User: The target is a CENP-V/GFA domain-containing protein from Pseudomonadota, possibly just one domain of it. Where does this 89-residue minibinder sit on it?

Target: MTLEATCCCKQISITLSDKPEMNSVCNCTNCKQRTGSAFGISTYFKTNAVLEKSGETKIYKFWHKEQDHEQNRHFCTQCGTTLYWTISTMPNLIGVAGGCFSASEIVEPTHTLNNSNKCQWISFPSNWQVQE

Starting binder: HKNLSKEERRKKMLELLDELMKENKKGGEAGEEVNKEFKEDLEISLEKGGSLRDIAVLGAILVKRVIEVNPKLKEEAEKILSEVFELSN

Predicted complex (target, then binder):
Amino acid sequence: MTLEATCCCKQISITLSDKPEMNSVCNCTNCKQRTGSAFGISTYFKTNAVLEKSGETKIYKFWHKEQDHEQNRHFCTQCGTTLYWTISTMPNLIGVAGGCFSASEIVEPTHTLNNSNKCQWISFPSNWQVQE
Amino acid sequence: HKNLSKEERRKKMLELLDELMKENKKGGEAGEEVNKEFKEDLEISLEKGGSLRDIAVLGAILVKRVIEVNPKLKEEAEKILSEVFELSN
């Protein structure tokens, strides 16, 4: 099974050979700022699941003060979409922007992170696990 | 509720995940493989200064994989993850 995520202009893409290890909604301010959305969707895969990375990216080295780790965020040089990132404290994982998969390929998240920072007008499925 | 220190919370989180791994081990070789991969990722994360929330992320991955190979543990695994999430706040 292969999954593909693309940026807004479709110049960059990432193709993965397996289902994600984890798919979560993150309500932290930084994920909202990264996406320009009420929450981010962080879909994590093993790094060895990556089949192909295509197109030209640039790296924003982001220090996540609250999580005490560094992320190398790859964004499209043409449209600016941040498509995938690595995490210094979990080097065997690669994060992919979940909203950049097609609607038929998006796996439902299993939990929320930083839920105490959730926009009050959003409600997530009650069966998801919650990290506040 | 409790005003536990970061170190106390880390210790409790790791104890909970260890309890789950002990139950998962009873599921045979598949459970042992899941546990081994988690331990390797955890060791790397702790060595690199991983936060309580990094441990919680790895715990969520462990829980998902435990449920996949040992579905009977679903309720216990989800309860443990809930507690791990609470401690990571």

Reply: The site spans target strands carrying E21, M22, H69, L93, H111 and Q129 to Q131, and loops that include Q67 and T89 to N92. The binder faces it with helices 2, 3 and 4. All structures and binding outcomes here are computed predictions, not experimental measurements.

User: Each step mutates the template, the best binder so far. Is S51Q+D54L+E78N+S82Q favourable for binding?

Reply: It is predicted to be strongly unfavourable. The binder's D54 hydrogen-bonds to the target's H69 and T89, which leucine cannot do, and Q51 loses the serine's bond to the backbone of target Q67. Positions 78 and 82 change little. The lost bonds are a plausible cause, though no mutation is tested alone.

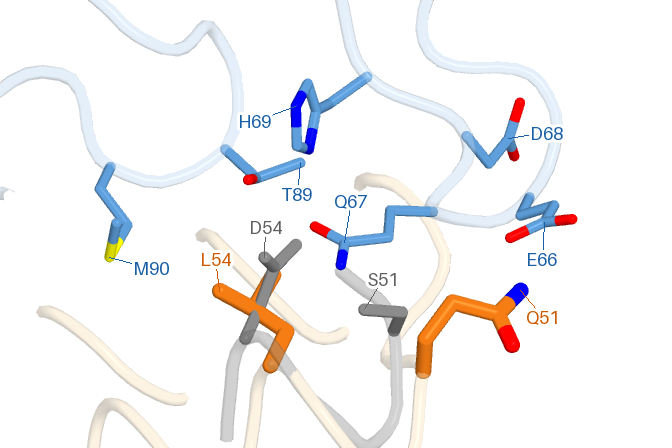
D54L and S51Q near target Q67, H69, T89 and M90, with old side chains gray, new ones orange and target residues blue. Only one of the repeated predictions is pictured each time, with dashes for its possible hydrogen bonds; only those that persist from model to model count as bonds in the text.

User: Does S51R bind more tightly than the template?

Reply: No, predicted binding is essentially unchanged, so the template stays. Arginine gives up the contacts with target Q67 for a salt bridge to target D68, while the binder's D54 loses hold of H69 and M90. The gain and losses may cancel.

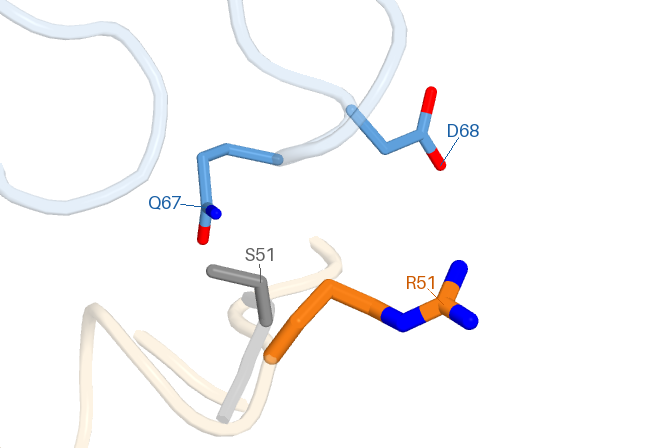
S51R beside target Q67 and D68.

User: What is the net effect of S51A+A60D+R65F+N89P?

Reply: A large predicted loss, with no reliable placement of the binder. The mutations remove side chains that hydrogen-bond to target Q67 and Q131 and put a charge where A60 meets the target's nonpolar M22. Either could hurt, but the new contacts are unknown.

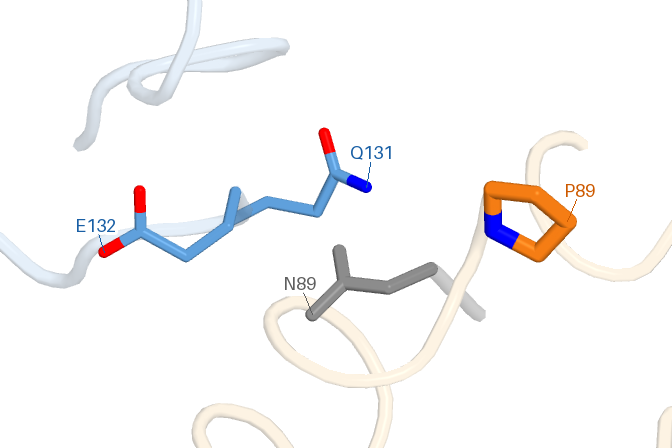
N89P laid onto the template's pose, near target Q131 and E132.

User: Is I61L favourable or unfavourable?

Reply: Strongly unfavourable in the prediction. On helix 3, I61 nestles against the target's E21, M22 and L93. Leucine loses M22, and along helix 4 the binder's F85 gains target L113 but leaves H111 and Q129. Both residues are equally large and hydrophobic, so this spot probably needs isoleucine's particular branching.

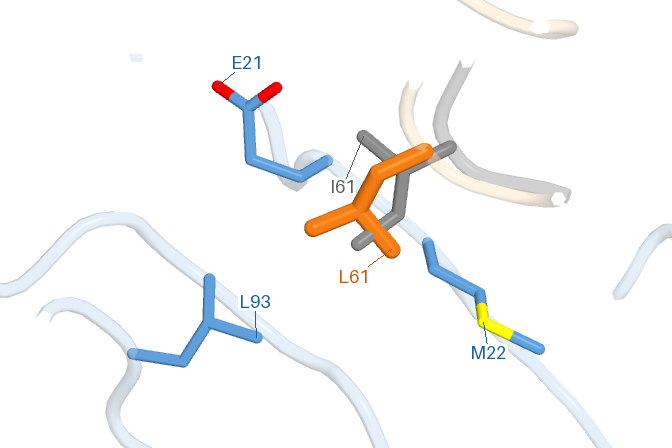
I61L among target E21, M22 and L93.

User: Does K48P tighten binding?

Reply: No, modelled binding is much weaker. The long lysine side chain on helix 2 lies across the target's T89 and P91, whereas proline only grazes T89. Proline also lacks the backbone NH that a helix uses, so it may distort the local structure too.

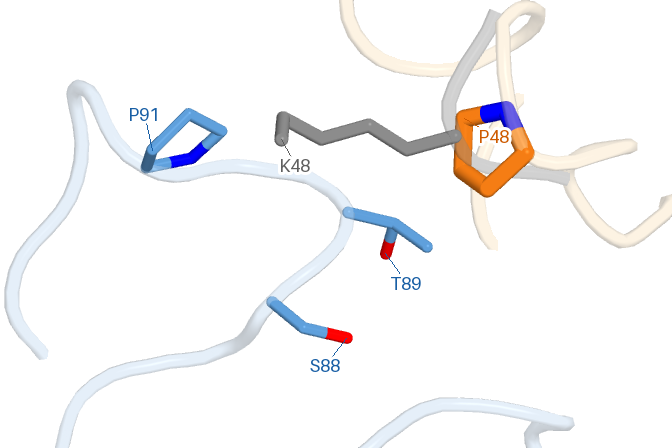
K48P near target S88, T89 and P91.

User: What does I44V+K48Q+D54Q+F85M do overall?

Reply: It gives a large loss in predicted binding. V44 still meets target P91, and Q54 keeps the hydrogen bonds to H69 and T89. However, Q48 loses the target's P91, Q54 its M90, and M85 its Q129 and V130. The salt bridge from binder E68 to target K19 also goes. Preserving the hydrogen bonds at 54 appears insufficient when so much else loosens.

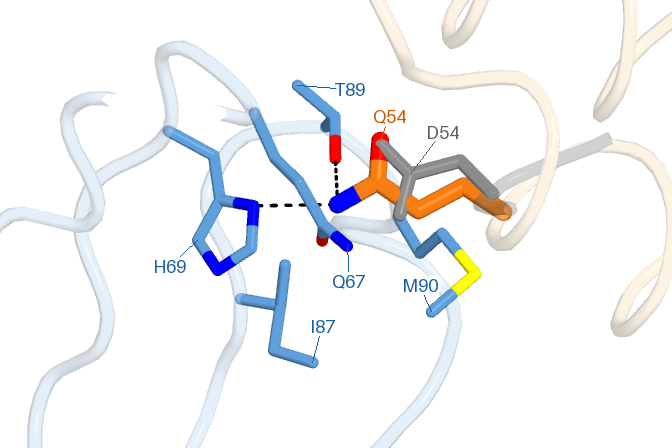
D54Q near target H69, T89 and M90.

User: Is R53K+V57A+G59A favourable?

Reply: Yes, it is predicted to be favourable, and it becomes the template. K53 keeps the hydrogen bond to target N114 but leaves Q67, and A57 keeps target M90 but leaves M22. A59 has no lasting target contact. These contacts don't explain the gain. Alanine suits a helix better than glycine or valine, so a steadier helix 3 is one possibility.

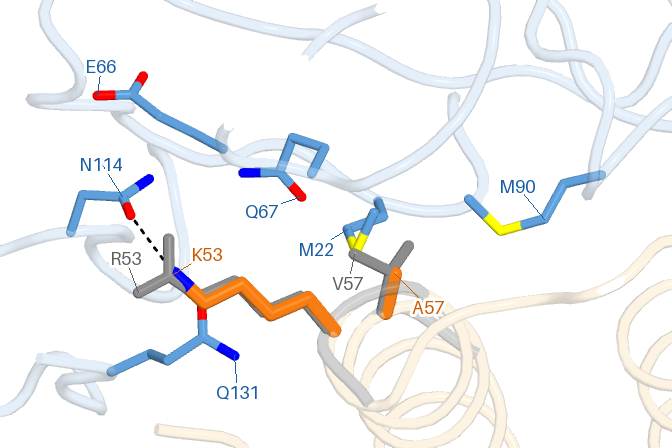
R53K and V57A with target M22, Q67, M90 and N114.

User: Does G50S+I61T+F85M bind more tightly than this new template?

Reply: No, it is expected to bind far more weakly, and its position on the target is uncertain. Threonine is branched like I61 but smaller and polar, methionine removes the ring lying against target H111, and serine replaces a loop glycine near target T89. Their separate effects are unknown.

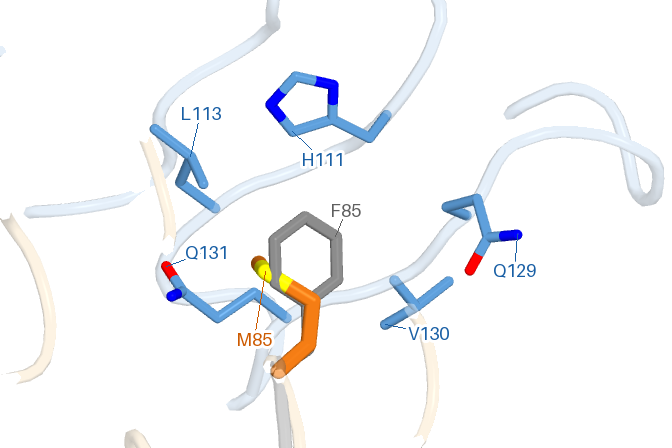
F85M superimposed on the template's pose, with target H111 and Q129 to Q131.

User: What is the net effect of D54N+I61Y+E78Q+N89F?

Reply: A large computed loss, without a dependable docked structure. Tyrosine may be too bulky for the space I61 fills by target M22 and L93, and N54 removes the charge beside target H69. The result says little about the mutations at 78 and 89.

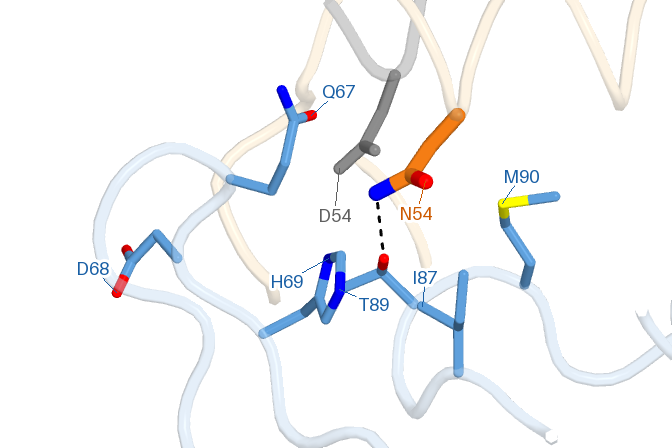
D54N near target H69, T89 and M90.

User: How does D41S+G49N+I61Q+F85Y fare?

Reply: It is predicted to be strongly unfavourable, and the binder has no trustworthy placement. The mutations shorten the side chain that bonds to target N92 and put a polar amide at the largely hydrophobic position 61. With those changes and G49N alongside, Y85 cannot be judged by itself.

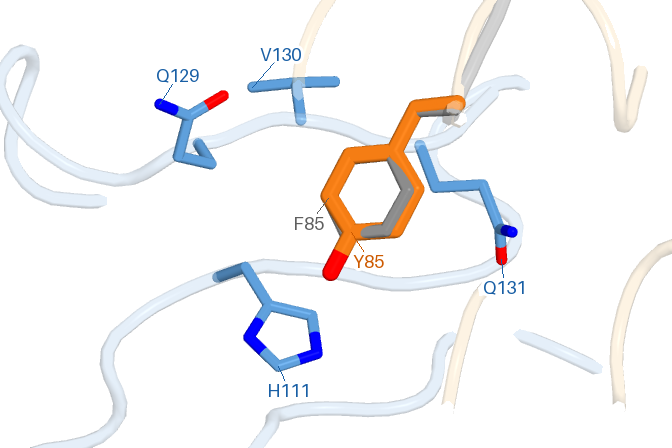
F85Y laid onto the template's pose, near target H111 and Q129 to Q131.

User: Does F85W bind more tightly?

Reply: Yes, it is predicted to bind more tightly and is carried forward. Tryptophan keeps the phenylalanine's contacts with target H111, Q129, V130 and Q131, and extends to L113. The broader ring system probably covers this strand surface better. Binder S51 also gains a hydrogen bond to the backbone of target D68, while binder S88 loses its bond to Q131.

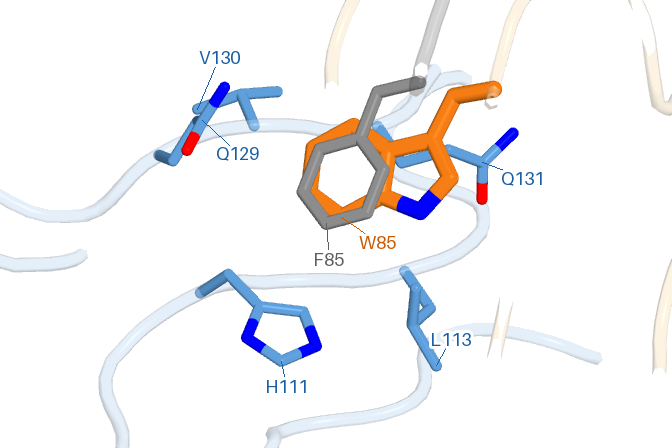
F85W against target H111, L113 and Q129 to Q131.

User: What is the net result of E78Q+L81K+W85F?

Reply: A loss in predicted binding. K81 makes new hydrogen bonds to target H111 and Q129, and Q78 keeps its backbone bond to Q129. But F85 gives up the target's L113 and V130, and binder S51 leaves target D68. The added polar contacts seem not to compensate for the smaller ring.

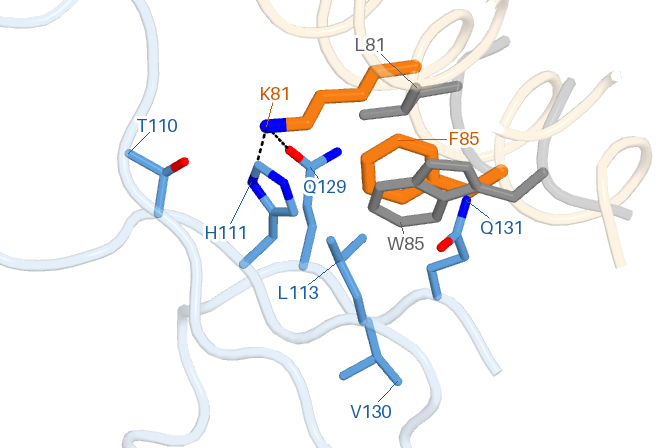
W85F and L81K near target H111, L113, Q129 and V130.

User: Is K22E+E33K+K64Y+E78Q favourable or unfavourable?

Reply: Favourable by prediction, so all of these mutations enter the template. On helix 3, K64 touches target E21 but sits near the like charge of target K19. Tyrosine removes that repulsion, rests against target T110 and hydrogen-bonds to Q129. Q78 keeps the same contacts, and binder positions 22 and 33 make no stable ones. Y64 is the likeliest contributor, though it is not isolated.

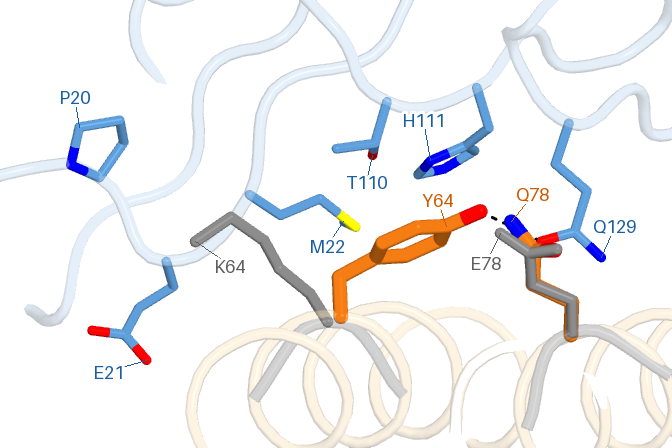
K64Y and E78Q with target E21, T110, H111 and Q129.

User: Does G49V+A60I+I61M+E68Q improve on that template?

Reply: No, computed binding is much weaker. I60 gains contact with the target's M22, H111 and L113, and M61 adds the target's Y44. Yet Q68 loses the salt bridge to target K19, and binder D41 and S45 lose their hydrogen bonds to target N92 and T89. Extra bulk on helix 3 may lever helix 2 out of position.

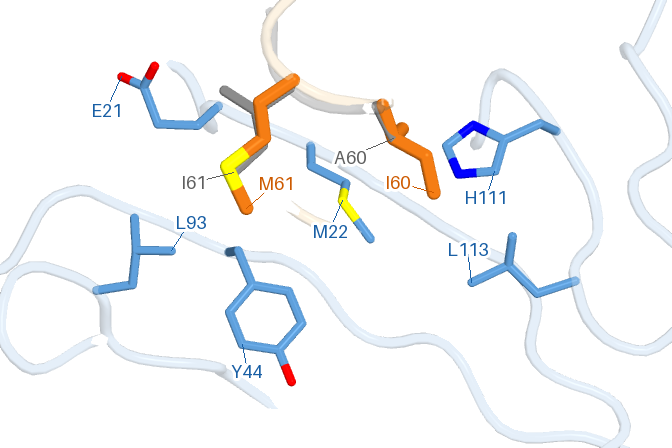
I61M and A60I among target M22, Y44, L93, H111 and L113.

User: What is the net effect of L58F+R65F+S82E?

Reply: A predicted net loss. F58 adds target L93 to its contact with M90, while F65 trades a salt bridge with target E21 for packing against K19 and E21. E82 loses the serine's hydrogen bond to target Q129, and binder Y64 loses its bond there too. The new aromatic contacts may not repay those polar losses.

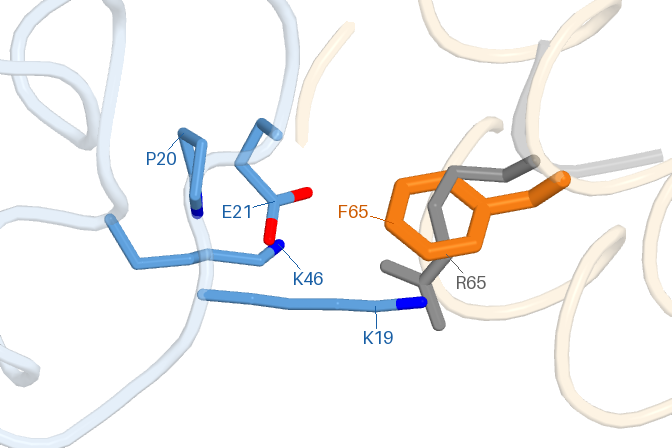
R65F near target K19, E21 and K46.

User: Is E37V+D54G+E68P favourable?

Reply: It is strongly unfavourable in the model. Binder E37 and E68 form salt bridges to target K46 and K19 respectively, and both disappear. G54 has no side chain to bond with target H69 and T89. Glycine and proline may also destabilise helix 3, so the loss has several possible sources.

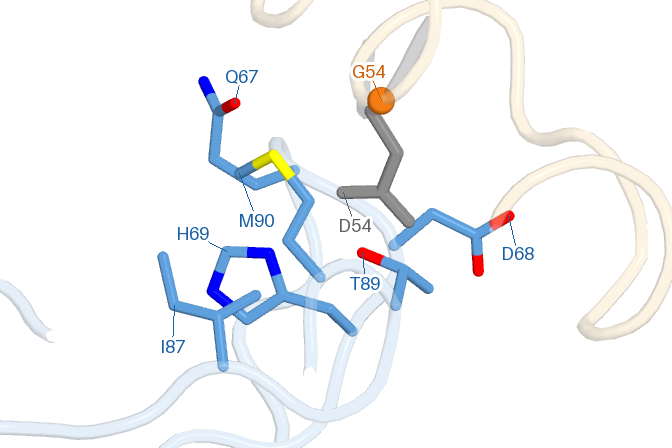
D54G near target H69, T89 and M90.

User: Does S45A+K53Q+L81K+W85F bind more tightly?

Reply: No, predicted binding is far weaker. A45 lacks the hydroxyl that bonds to the backbone of target T89, Q53 loses target D68, and F85 retreats from the target's L113, Q129 and V130. K81 bonds to Q129, but that apparently cannot offset a looser hold across the site.

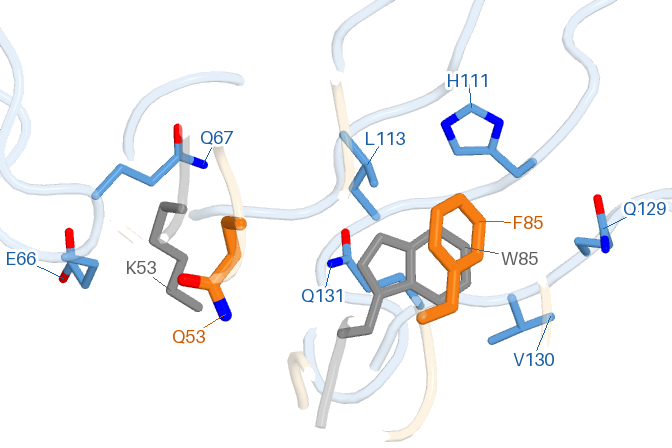
W85F and K53Q with target Q67, H111, L113 and Q129 to Q131.

User: What is the net effect of R65I?

Reply: Essentially none is predicted, and the template is kept. R65 forms a salt bridge with target E21 but also lies near the positive K46. Isoleucine only brushes E21, removing both attraction and repulsion, which may roughly balance.

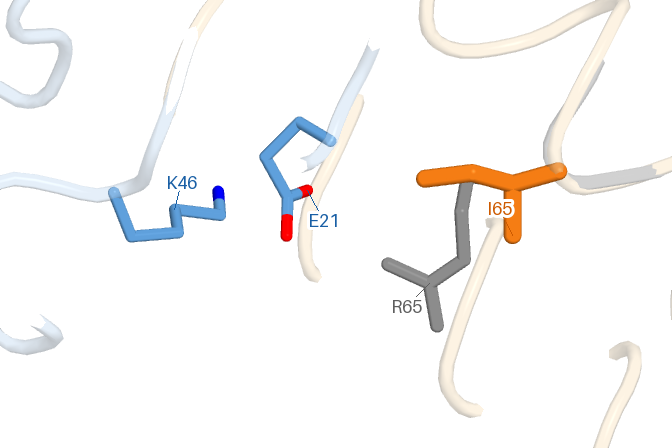
R65I beside target E21 and K46.

User: Which design is best overall?

Reply: It is the template carrying K22E+E33K+R53K+V57A+G59A+K64Y+E78Q+F85W. It is predicted to bind far better than the starting binder, and its interface is modelled with confidence.

Final binder: HKNLSKEERRKKMLELLDELMEENKKGGEAGEKVNKEFKEDLEISLEKGGSLKDIAALAAILVYRVIEVNPKLKEEAQKILSEVWELSN

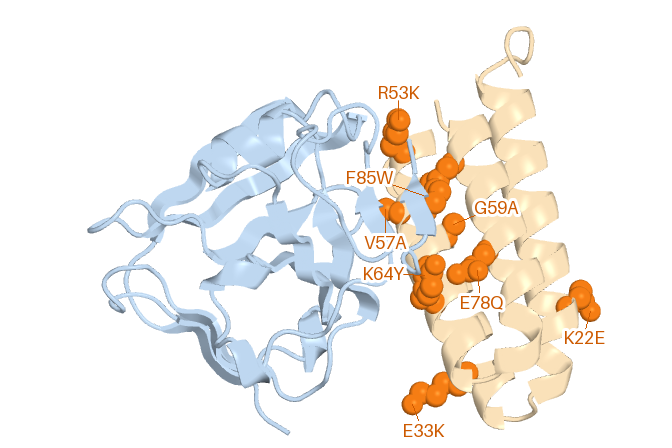
The final complex, with the target pale blue, the binder pale orange and side chains that differ from the start as orange spheres.

User: So what does this target want from a binder?

Reply: The predictions favour isoleucine at binder position 61, against the target's E21, M22 and L93, and tryptophan at 85, spread over its H111, L113 and Q129 to Q131. Even leucine does much worse at 61, and tryptophan beats phenylalanine at 85 on its own. They also favour keeping the long K48 side chain across target T89 and P91.

Support for the rest comes from combined mutations and is less certain. It points to aspartate at 54 for target H69 and T89, serine at 45 for the T89 backbone, and glutamates at 37 and 68 for target K46 and K19. Tyrosine at 64, reaching target T110 and Q129, and alanines at 57 and 59 also arrive in predicted gains. Positions 51 and 65 each tolerate the one substitution tested alone.

The predictions argue against replacing I61, shrinking W85 or putting proline at 48. They also discourage crowding helix 3 or giving up the hydrogen bonds to the target's T89 loop, since variants with new contacts elsewhere can still have weaker modelled binding.